The target was an ACB domain-containing protein from Basidiomycota.

Target sequence: MDPHQLLDAQFNRAVEIVQGLPKTGPIQTGYEEKLNMYSLYKQATIGNVTSPRPGLLDMLGRAKWDAWAKLKDMNPYEAKWRYVDALLKVLTLKYLFVDWILSFF

Starting nanobody (VHH), numbered sequentially along the chain: QVQLQESGGGLVQAGGSLRLSCAASGRTDSIFGMGWYRQAPGKEREFVATIAYSGETAYADSVKGRFTISRDNAKNTVYLQMNSLKPEDTAVYYCAALGWGLRDLQEDGGPPYYWGQGTQVTVSS

Here is the predicted structure of the unmutated complex.
């Protein structure tokens, strides 16, 4: 498997893991890291932000937009491996069982 | 599964002050921001003030300069200091929390809001 195909598979699996989390489960992280992961996801899947910055009353939308805009022109494969790495960090900090975590990948 | 409890409402004369409190409990680690909304009888619920996890604040134009939102991170509590109160400030004031958990980070839709039961503020002339 070439390195880009392997990374795509790892990224897709990481996206599935996040989407499968319980809404109210113990696996959480801070807002700076969530904004980082959001921005990497958008940069990897869409590329550069092209929408206008949200209005003042949409504070989460503005934070999301700002985080995404900072990644302008980041290589999409770099965005993917950074997303996977960020998720692994969250899972490792919460569980401390590396073998269990690696079984998801 | 965030629970919000407001307190501090009551009756006050015009020009007076009140301080509202809202304590959050449950999965508070998913709260991006908290804020205050109000609803007068026969009117739609309207935005008053919000404070994000970063400390960034926003206010409705009708309360700017009179109301101040603040947060005590140690107690997961937000406050609304309401000064120079007017009869038109009479409403039920609701605490709201904007949840954004790890599962939600890939969704395009808005995150879920959690609401308190509300506290009555009555400003007499």
């Amino acid at each position: 498997m070439d390195p880009h195909q392997l990374l795509d598979a790892q990224f897709n699996r990481a996206v599935e893991i996040v989407q499968g989390l319980p809404k109210t489960g113990p696996i959480q992280t801070g807002y700076e890291e969530k904004l980082n992961m959001y921005s990497l996801y958008k940069q990897a899947t869409i590329g550069n932000v092209t929408s206008p910055r949200p209005g003042l009353l949409d504070m989460l939308g503005r934070a999301k937009w700002d985080a995404w805009a900072k990644l302008k022109d980041m290589n999409p494969y770099e965005a993917k491996w950074r997303y996977v790495d960020a998720l692994l960090k969250v899972l490792t900090l919460k569980y401390l069982f590396v073998d269990w975590i690696l079984s998801f990948f | 599964q965030v629970q919000l409890q407001e307190s501090g409402g009551g009756l006050v004369q015009a020009g007076g002050s009140l301080r509202l409190s809202c304590a959050a409990s449950g999965r508070t680690d998913s709260i991006f921001g908290m804020g205050w909304y109000r609803q007068a009888p026969g009117k739609e619920r309207e935005f008053v003030a919000t404070i994000a996890y970063s400390g960034e604040t926003a206010y409705a134009d009708s309360v700017k300069g009179r109301f101040t939102i603040s947060r005590d991170n140690a107690k997961n509590t937000v406050y609304l200091q309401m000064n120079s109160l007017k009869p038109e400030d009479t409403a039920v004031y609701y605490c709201a929390a904007l949840g954004w958990g790890l599962r939600d980070l890939q969704e395009d839709g808005g995150p879920p809001y959690y609401w308190g039961q509300g506290t009555q503020v009555t400003v007499s002339s």

Every structure and binding outcome described here was computed, and none was measured.

The first trial made the mutation R103T in the nanobody's CDR3, and predicted affinity decreased. The arginine had lain against target L21 and K23 and hydrogen bonded to the backbone of target Q19 and L21. With threonine, the complex could not be modelled reliably, so the cause of the loss was uncertain. The starting design remained the parent, the best design so far and the basis for the next trial.

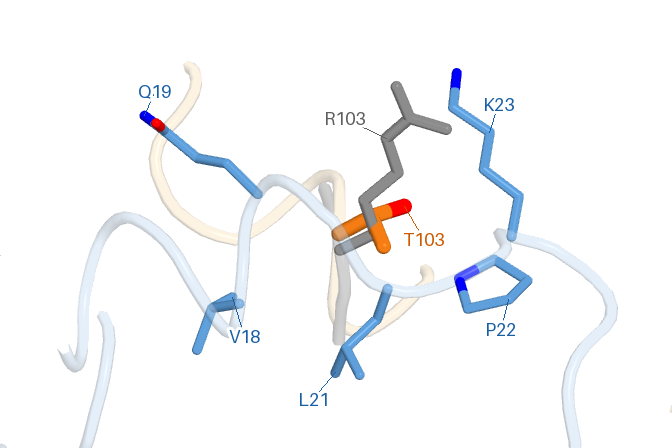
R103T beside target Q19, L21 and K23, with the old side chain in gray, the new one in orange and target residues in blue. Dashes in these pictures mark polar contacts in a single prediction; some don't hold up in repeat predictions, and the text doesn't count them.

E56T, in CDR2, was predicted to destabilize the complex severely. The glutamate had rested against target M59, and the mutant had no dependable placement on the target. A shorter, branched side chain may have fitted poorly there, although that contact alone hardly explained so large a loss.

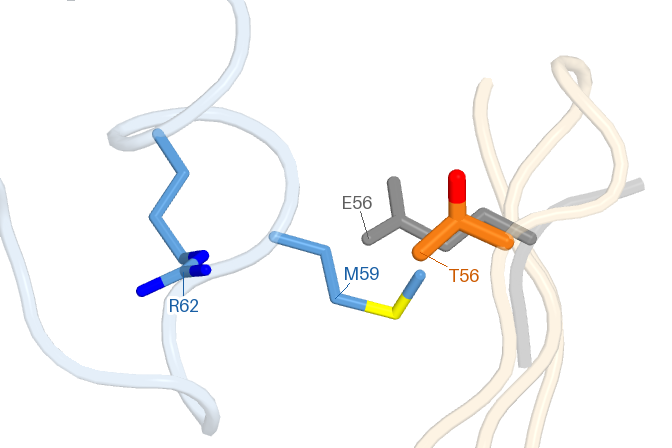
E56T with target M59 and R62.

The third trial combined F32M in CDR1 with R103Y in CDR3 and gave a far poorer predicted binder. Binder F32 had sat among target Y31, M59, L60 and A63, a largely hydrophobic patch suited to an aromatic ring. Methionine gave up that ring, while tyrosine replaced the arginine that had reached the target backbone. No convincing complex emerged, and the two effects could not be separated.

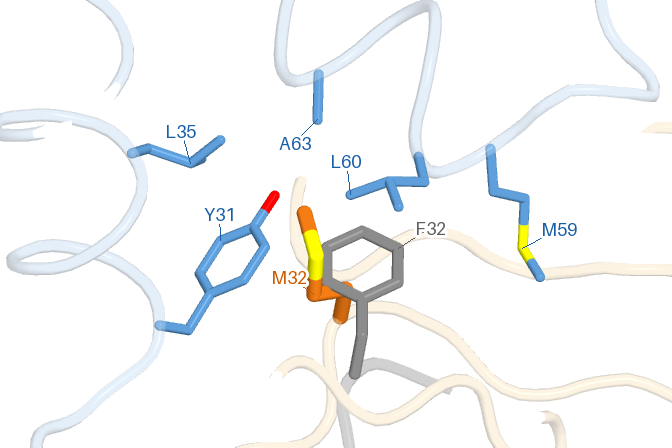
F32M among target Y31, M59, L60 and A63.

With A52N in CDR2, predicted affinity stayed about level. The alanine had touched target M59, whereas asparagine made no consistent contact. Small gains and losses appeared elsewhere in CDR1 and CDR3, suggesting that the alanine's contribution was minor or easily offset. The parent was kept.

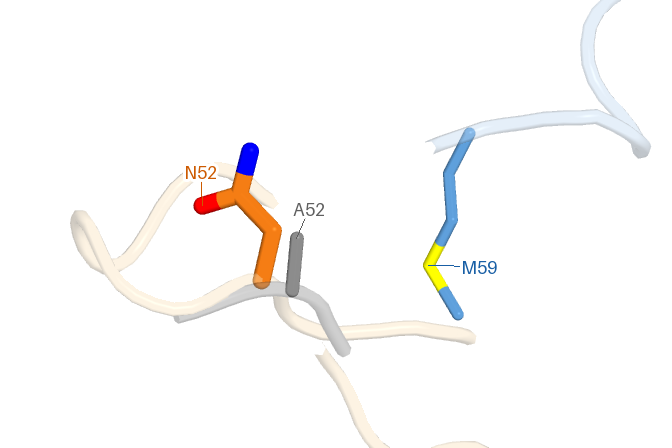
A52N near target M59.

D29S in CDR1 and E56D in CDR2 came next, and their joint predicted effect was negative. Binder D29 had leaned on target Q28, and binder E56 on target M59, but neither shorter replacement held a lasting contact. Since aspartate kept the charge, reach may have mattered at position 56, as E56T also suggested. However, D29S could have contributed, and neither mutation was retained.

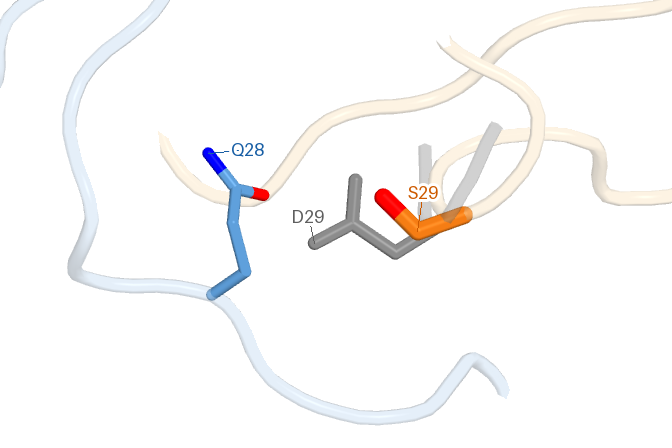
D29S near target Q28.

When Y53M in CDR2 was paired with R103V in CDR3, predicted affinity decreased sharply. Binder Y53 had lain against target Y31, E32 and L35 and hydrogen bonded to E32. Methionine had neither the ring nor the hydroxyl, and valine could not supply the arginine's side-chain hydrogen bonds. The modelled complex was too uncertain to show which loss mattered, and the starting design stayed the parent.

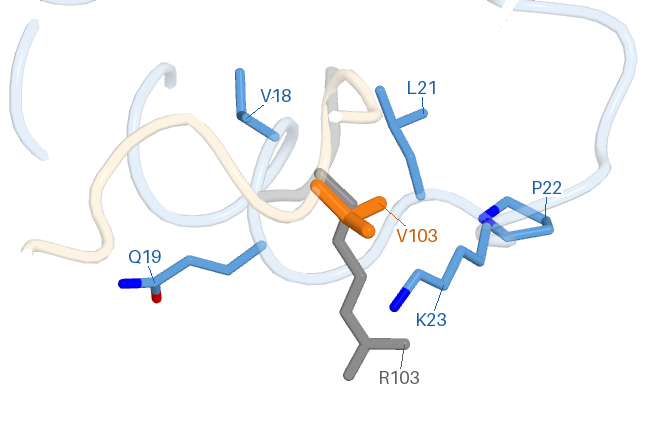
R103V beside target Q19, L21 and K23.

G101S, in CDR3, was predicted to stabilize the complex. Glycine had only grazed target Q28 and K34, and serine brushed these and target K23. The clearer changes lay elsewhere: binder D104 gained a salt bridge to target K23 and binder A58 met target L56, while binder D29 left target Q28. Serine allows fewer backbone conformations than glycine and may have favored a useful loop shape. This design became the parent.

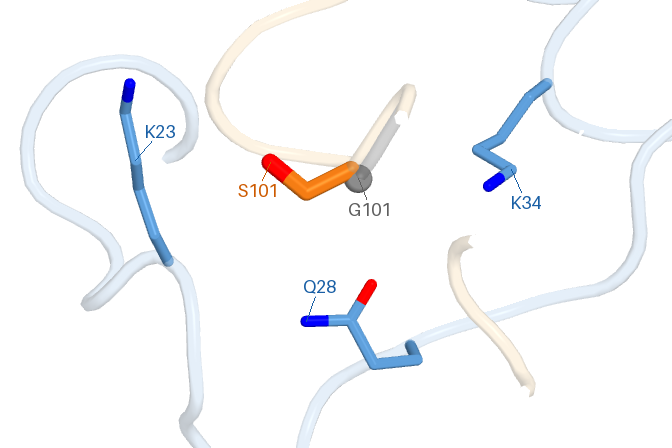
G101S with target K23, Q28 and K34.

On the new parent, R103S had a roughly neutral predicted effect. The arginine had touched target Q19, L21 and K23 and hydrogen bonded to the backbone of Q19. Serine kept the contact with target L21 and hydrogen bonded to its backbone instead. Arginine therefore appeared dispensable here. The earlier loss with threonine might have reflected its branched side chain or the different parent, which lacked S101. R103S was not carried forward.

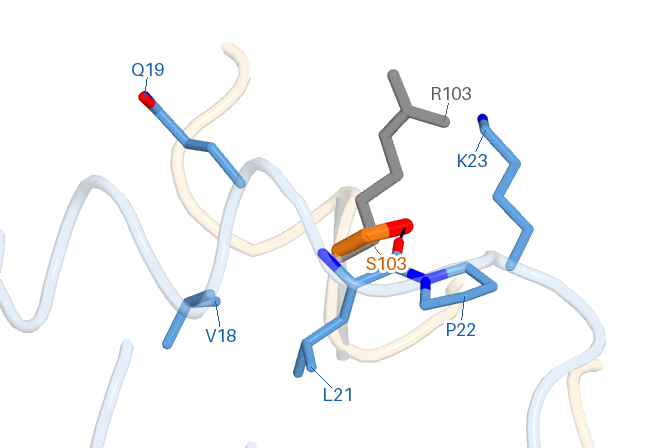
R103S beside target Q19, L21 and K23.

The CDR3 mutation W100D produced a much poorer predicted binder. The tryptophan had nestled among target Y31, K34, L35, Y38, L60 and K64, with its backbone hydrogen bonded to K34. Aromatic rings, leucines and the hydrocarbon stems of lysines make good surroundings for a large, flat ring. No trustworthy structure was obtained with aspartate, but a small charged group probably could not fill that space, even with two lysines nearby. The tryptophan stayed.

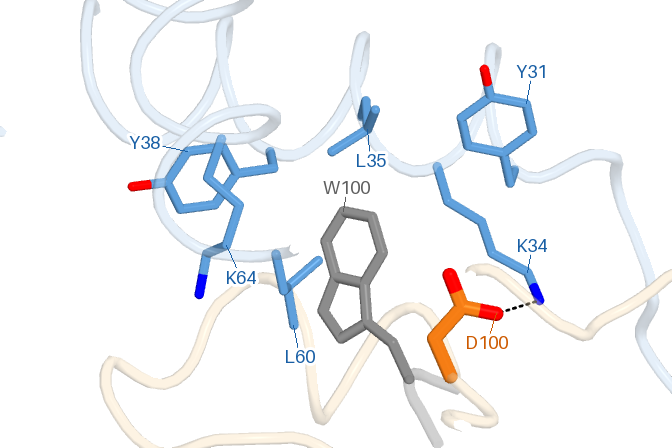
W100D among target Y31, K34, L35, Y38, L60 and K64.

The tenth trial joined R103S to Q106N, also in CDR3, and left predicted affinity essentially unchanged. Serine again touched target L21. Binder Q106 had contacted target V18 and Y41 and hydrogen bonded to target Y83, and the shorter asparagine lost V18 but kept the other two. Preserving the amide may have been enough. Neither mutation was adopted.

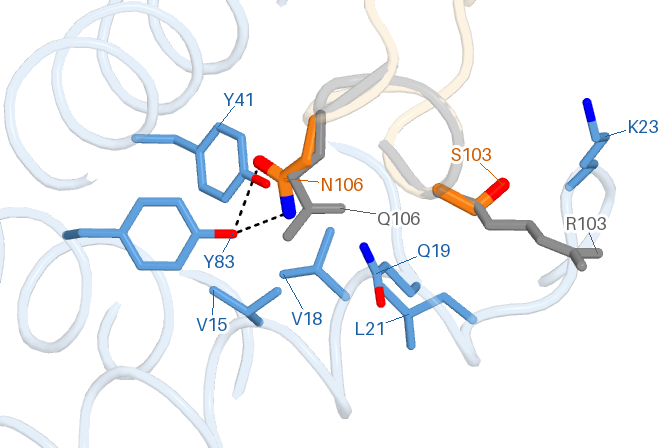
R103S and Q106N with target V18, L21, K23, Y41 and Y83.

For S101K, the predicted effect was strongly negative. The serine had made only glancing contact with target K23, Q28 and K34, and the lysine mutant could not be placed with any certainty. A long, positive side chain near two target lysines could have caused repulsion, crowding or both. Together with the glycine result, this suggested that position 101 suited a small, uncharged residue, and serine was kept.

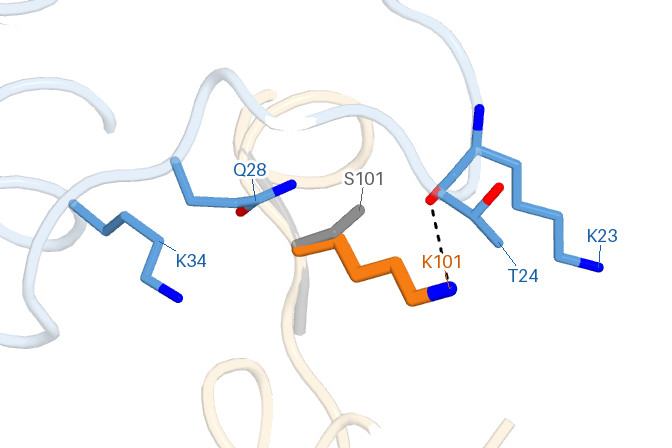
S101K near target K23, T24, Q28 and K34.

P112D, toward the end of CDR3, greatly increased predicted affinity. Proline had made no persistent contact, whereas aspartate formed a salt bridge with target K23, the lysine already paired with binder D104. The backbone of binder G109 also gained a hydrogen bond to target K64. Meanwhile, CDR1 lost hydrogen bonds from R27 to target T24 and G25 and from S30 to target Y31. The new charge pair plausibly outweighed these losses, though removing proline may also have let the loop settle differently. The design carrying G101S and P112D became the parent.

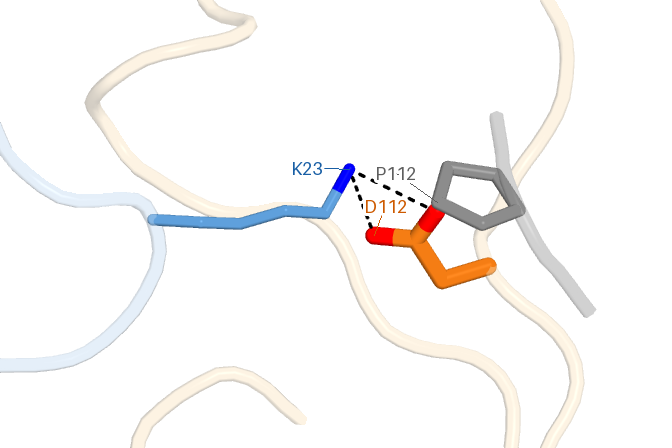
P112D with target K23.

G109D, in CDR3, was predicted neither to stabilize nor to destabilize the complex appreciably. Both residues hydrogen bonded to target K64 through their backbone, an interaction that needed no particular side chain. Unlike the aspartate at position 112, this one formed no salt bridge, suggesting that extra negative charge helped only when it reached a partner. The parent did not change.

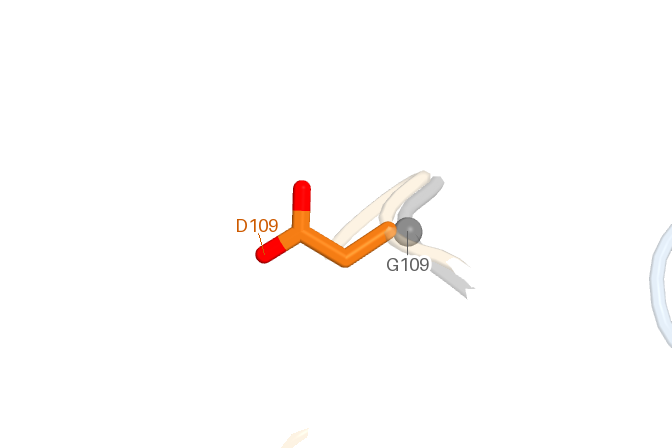
G109D, with no target residue close enough to be drawn.

Together, A58V in CDR2 and L105V in CDR3 made a better predicted binder. In this parent, binder A58 had only skimmed target L56 and M59, and the larger valine settled against target L56 and L57, a good hydrophobic match. At position 105, the smaller valine kept the leucine's contacts with target K34, M37 and Y38 but gave up V18 and Y83. Binder Q106 gained packing against target Y83, and binder L102 lost touch with target K34. Either mutation could have driven the gain, since neither was tested alone. Both entered the parent.

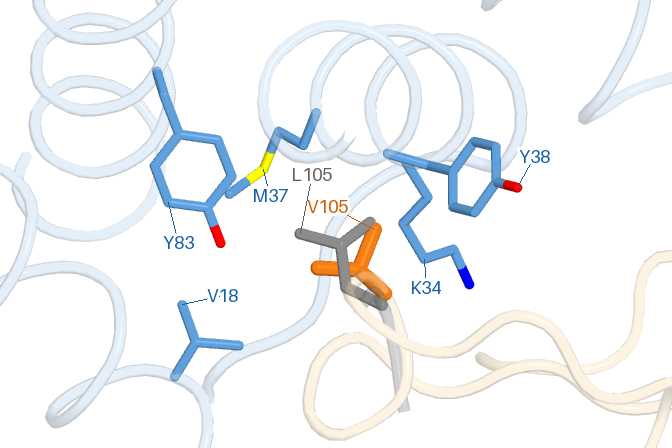
L105V among target V18, K34, M37, Y38 and Y83.

L102S, in CDR3, was predicted to destabilize the complex. The leucine had fitted against target L21, I27 and M37. Serine lost that packing, although it kept the backbone hydrogen bond to target Q28, rested against that residue and added hydrogen bonds to the backbone of target I27 and T29. The new polar contacts apparently did not repay the lost hydrophobic ones, perhaps because polar groups must give up bonds to water before they can pair with each other. Leucine was retained.

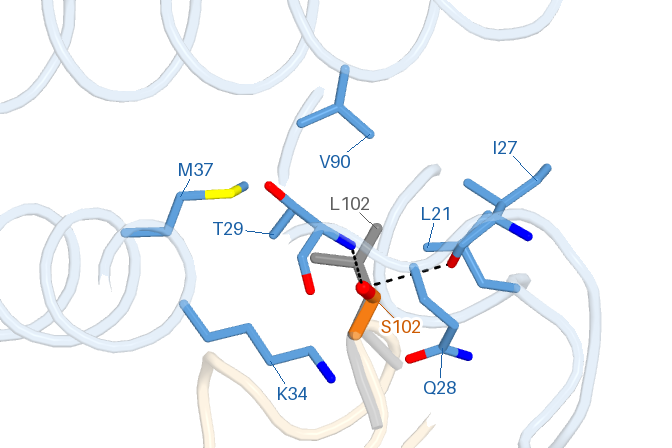
L102S with target L21, I27, Q28, T29 and M37.

Combining R103S with G109D made little difference to predicted affinity. Binder R103 had lain against target L21 and K23, bringing its positive charge close to the lysine's. Serine kept only the L21 contact, so relief from repulsion may have balanced the lost packing. Position 109 held its backbone hydrogen bond to target K64 as before. The pair was set aside.

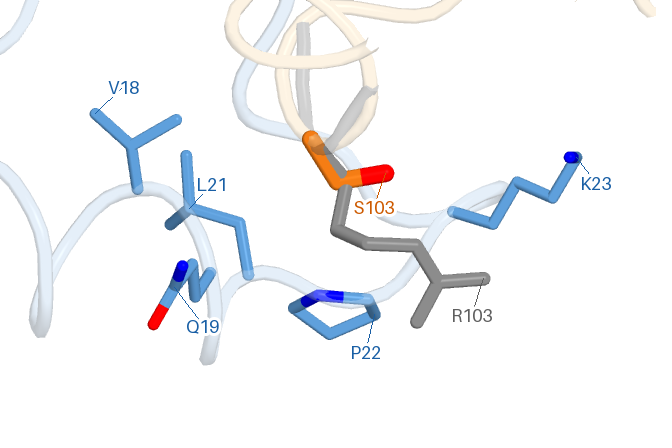
R103S near target L21, P22 and K23.

Q106N was then tried alone, and the predicted effect was about neutral. Glutamine had reached target V15, V18, Y41 and Y83. Asparagine no longer touched the two valines but kept both tyrosines, including the hydrogen bond to Y83. As in the earlier pairing with R103S, the shorter amide seemed sufficient, but it offered no advantage, and glutamine remained.

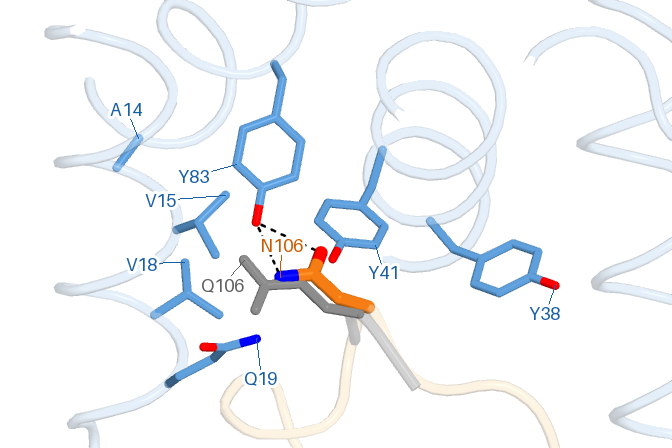
Q106N among target V15, V18, Y41 and Y83.

T50Y, in CDR2, gave a predicted binder about as good as the parent. Threonine had scarcely reached target M59, while tyrosine lay against it. At the same time, binder A52 lost its contact with target M59, and binder V58 lost target L57. The larger ring seemed to gain its contact at its neighbors' expense, and it was not kept.

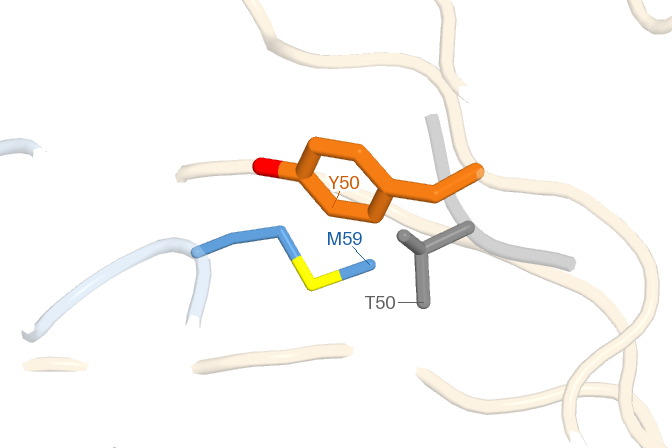
T50Y beside target M59.

With S30D in CDR1, predicted affinity hardly moved. Serine and aspartate both lay at the fringe of target Q28 and K34, and the new charge formed no salt bridge with the lysine. Binder Q106 gained a hydrogen bond to the backbone of target V15, without evident benefit. The parent stood.

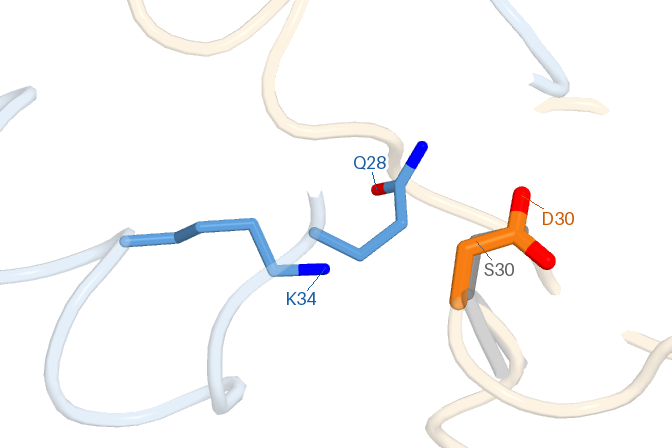
S30D near target Q28 and K34.

The best design overall carried A58V, G101S, L105V and P112D. It was a far better predicted binder than the starting nanobody, and its interface was modelled with confidence.

Final sequence: QVQLQESGGGLVQAGGSLRLSCAASGRTDSIFGMGWYRQAPGKEREFVATIAYSGETVYADSVKGRFTISRDNAKNTVYLQMNSLKPEDTAVYYCAALGWSLRDVQEDGGPDYYWGQGTQVTVSS

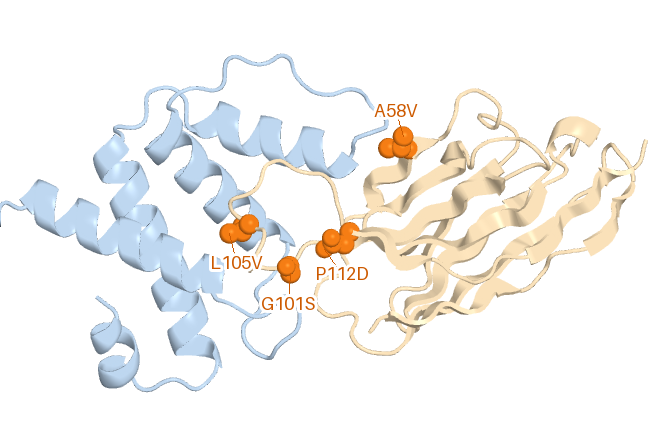
The whole final complex, with the target in pale blue, the binder in pale orange and the side chains changed by A58V, G101S, L105V and P112D as orange spheres.

Taken together, the predictions favored a binder that gripped this target mainly through CDR3. They favored a large aromatic side chain at binder position 100, set among target Y31, L35, Y38 and L60, and a hydrophobic one at 102, against target L21, I27 and M37. Between these, serine suited position 101 better than glycine or lysine. Aspartates at binder positions 104 and 112 paired with target K23, and introducing the one at 112 brought the largest predicted gain. Binder D108 paired with target K42, though it was never varied. Either amide served at position 106 to hydrogen bond with target Y83, and position 103 accepted arginine or serine once S101 was present.

Outside CDR3, binder F32, F47, A52 and V58 covered the hydrophobic stretch formed by target L56, L57, M59 and L60. The predictions favored valines at binder positions 58 and 105 as a pair, and keeping glutamate at 56. They disfavored a small polar or charged residue in place of W100 or L102, lysine at 101, and threonine at 56 or, in the starting design, at 103. Replacing binder F32 or Y53 also looked risky, although each was changed only alongside R103. Acidic residues that found no salt-bridge partner, as at positions 30 and 109, brought no predicted benefit.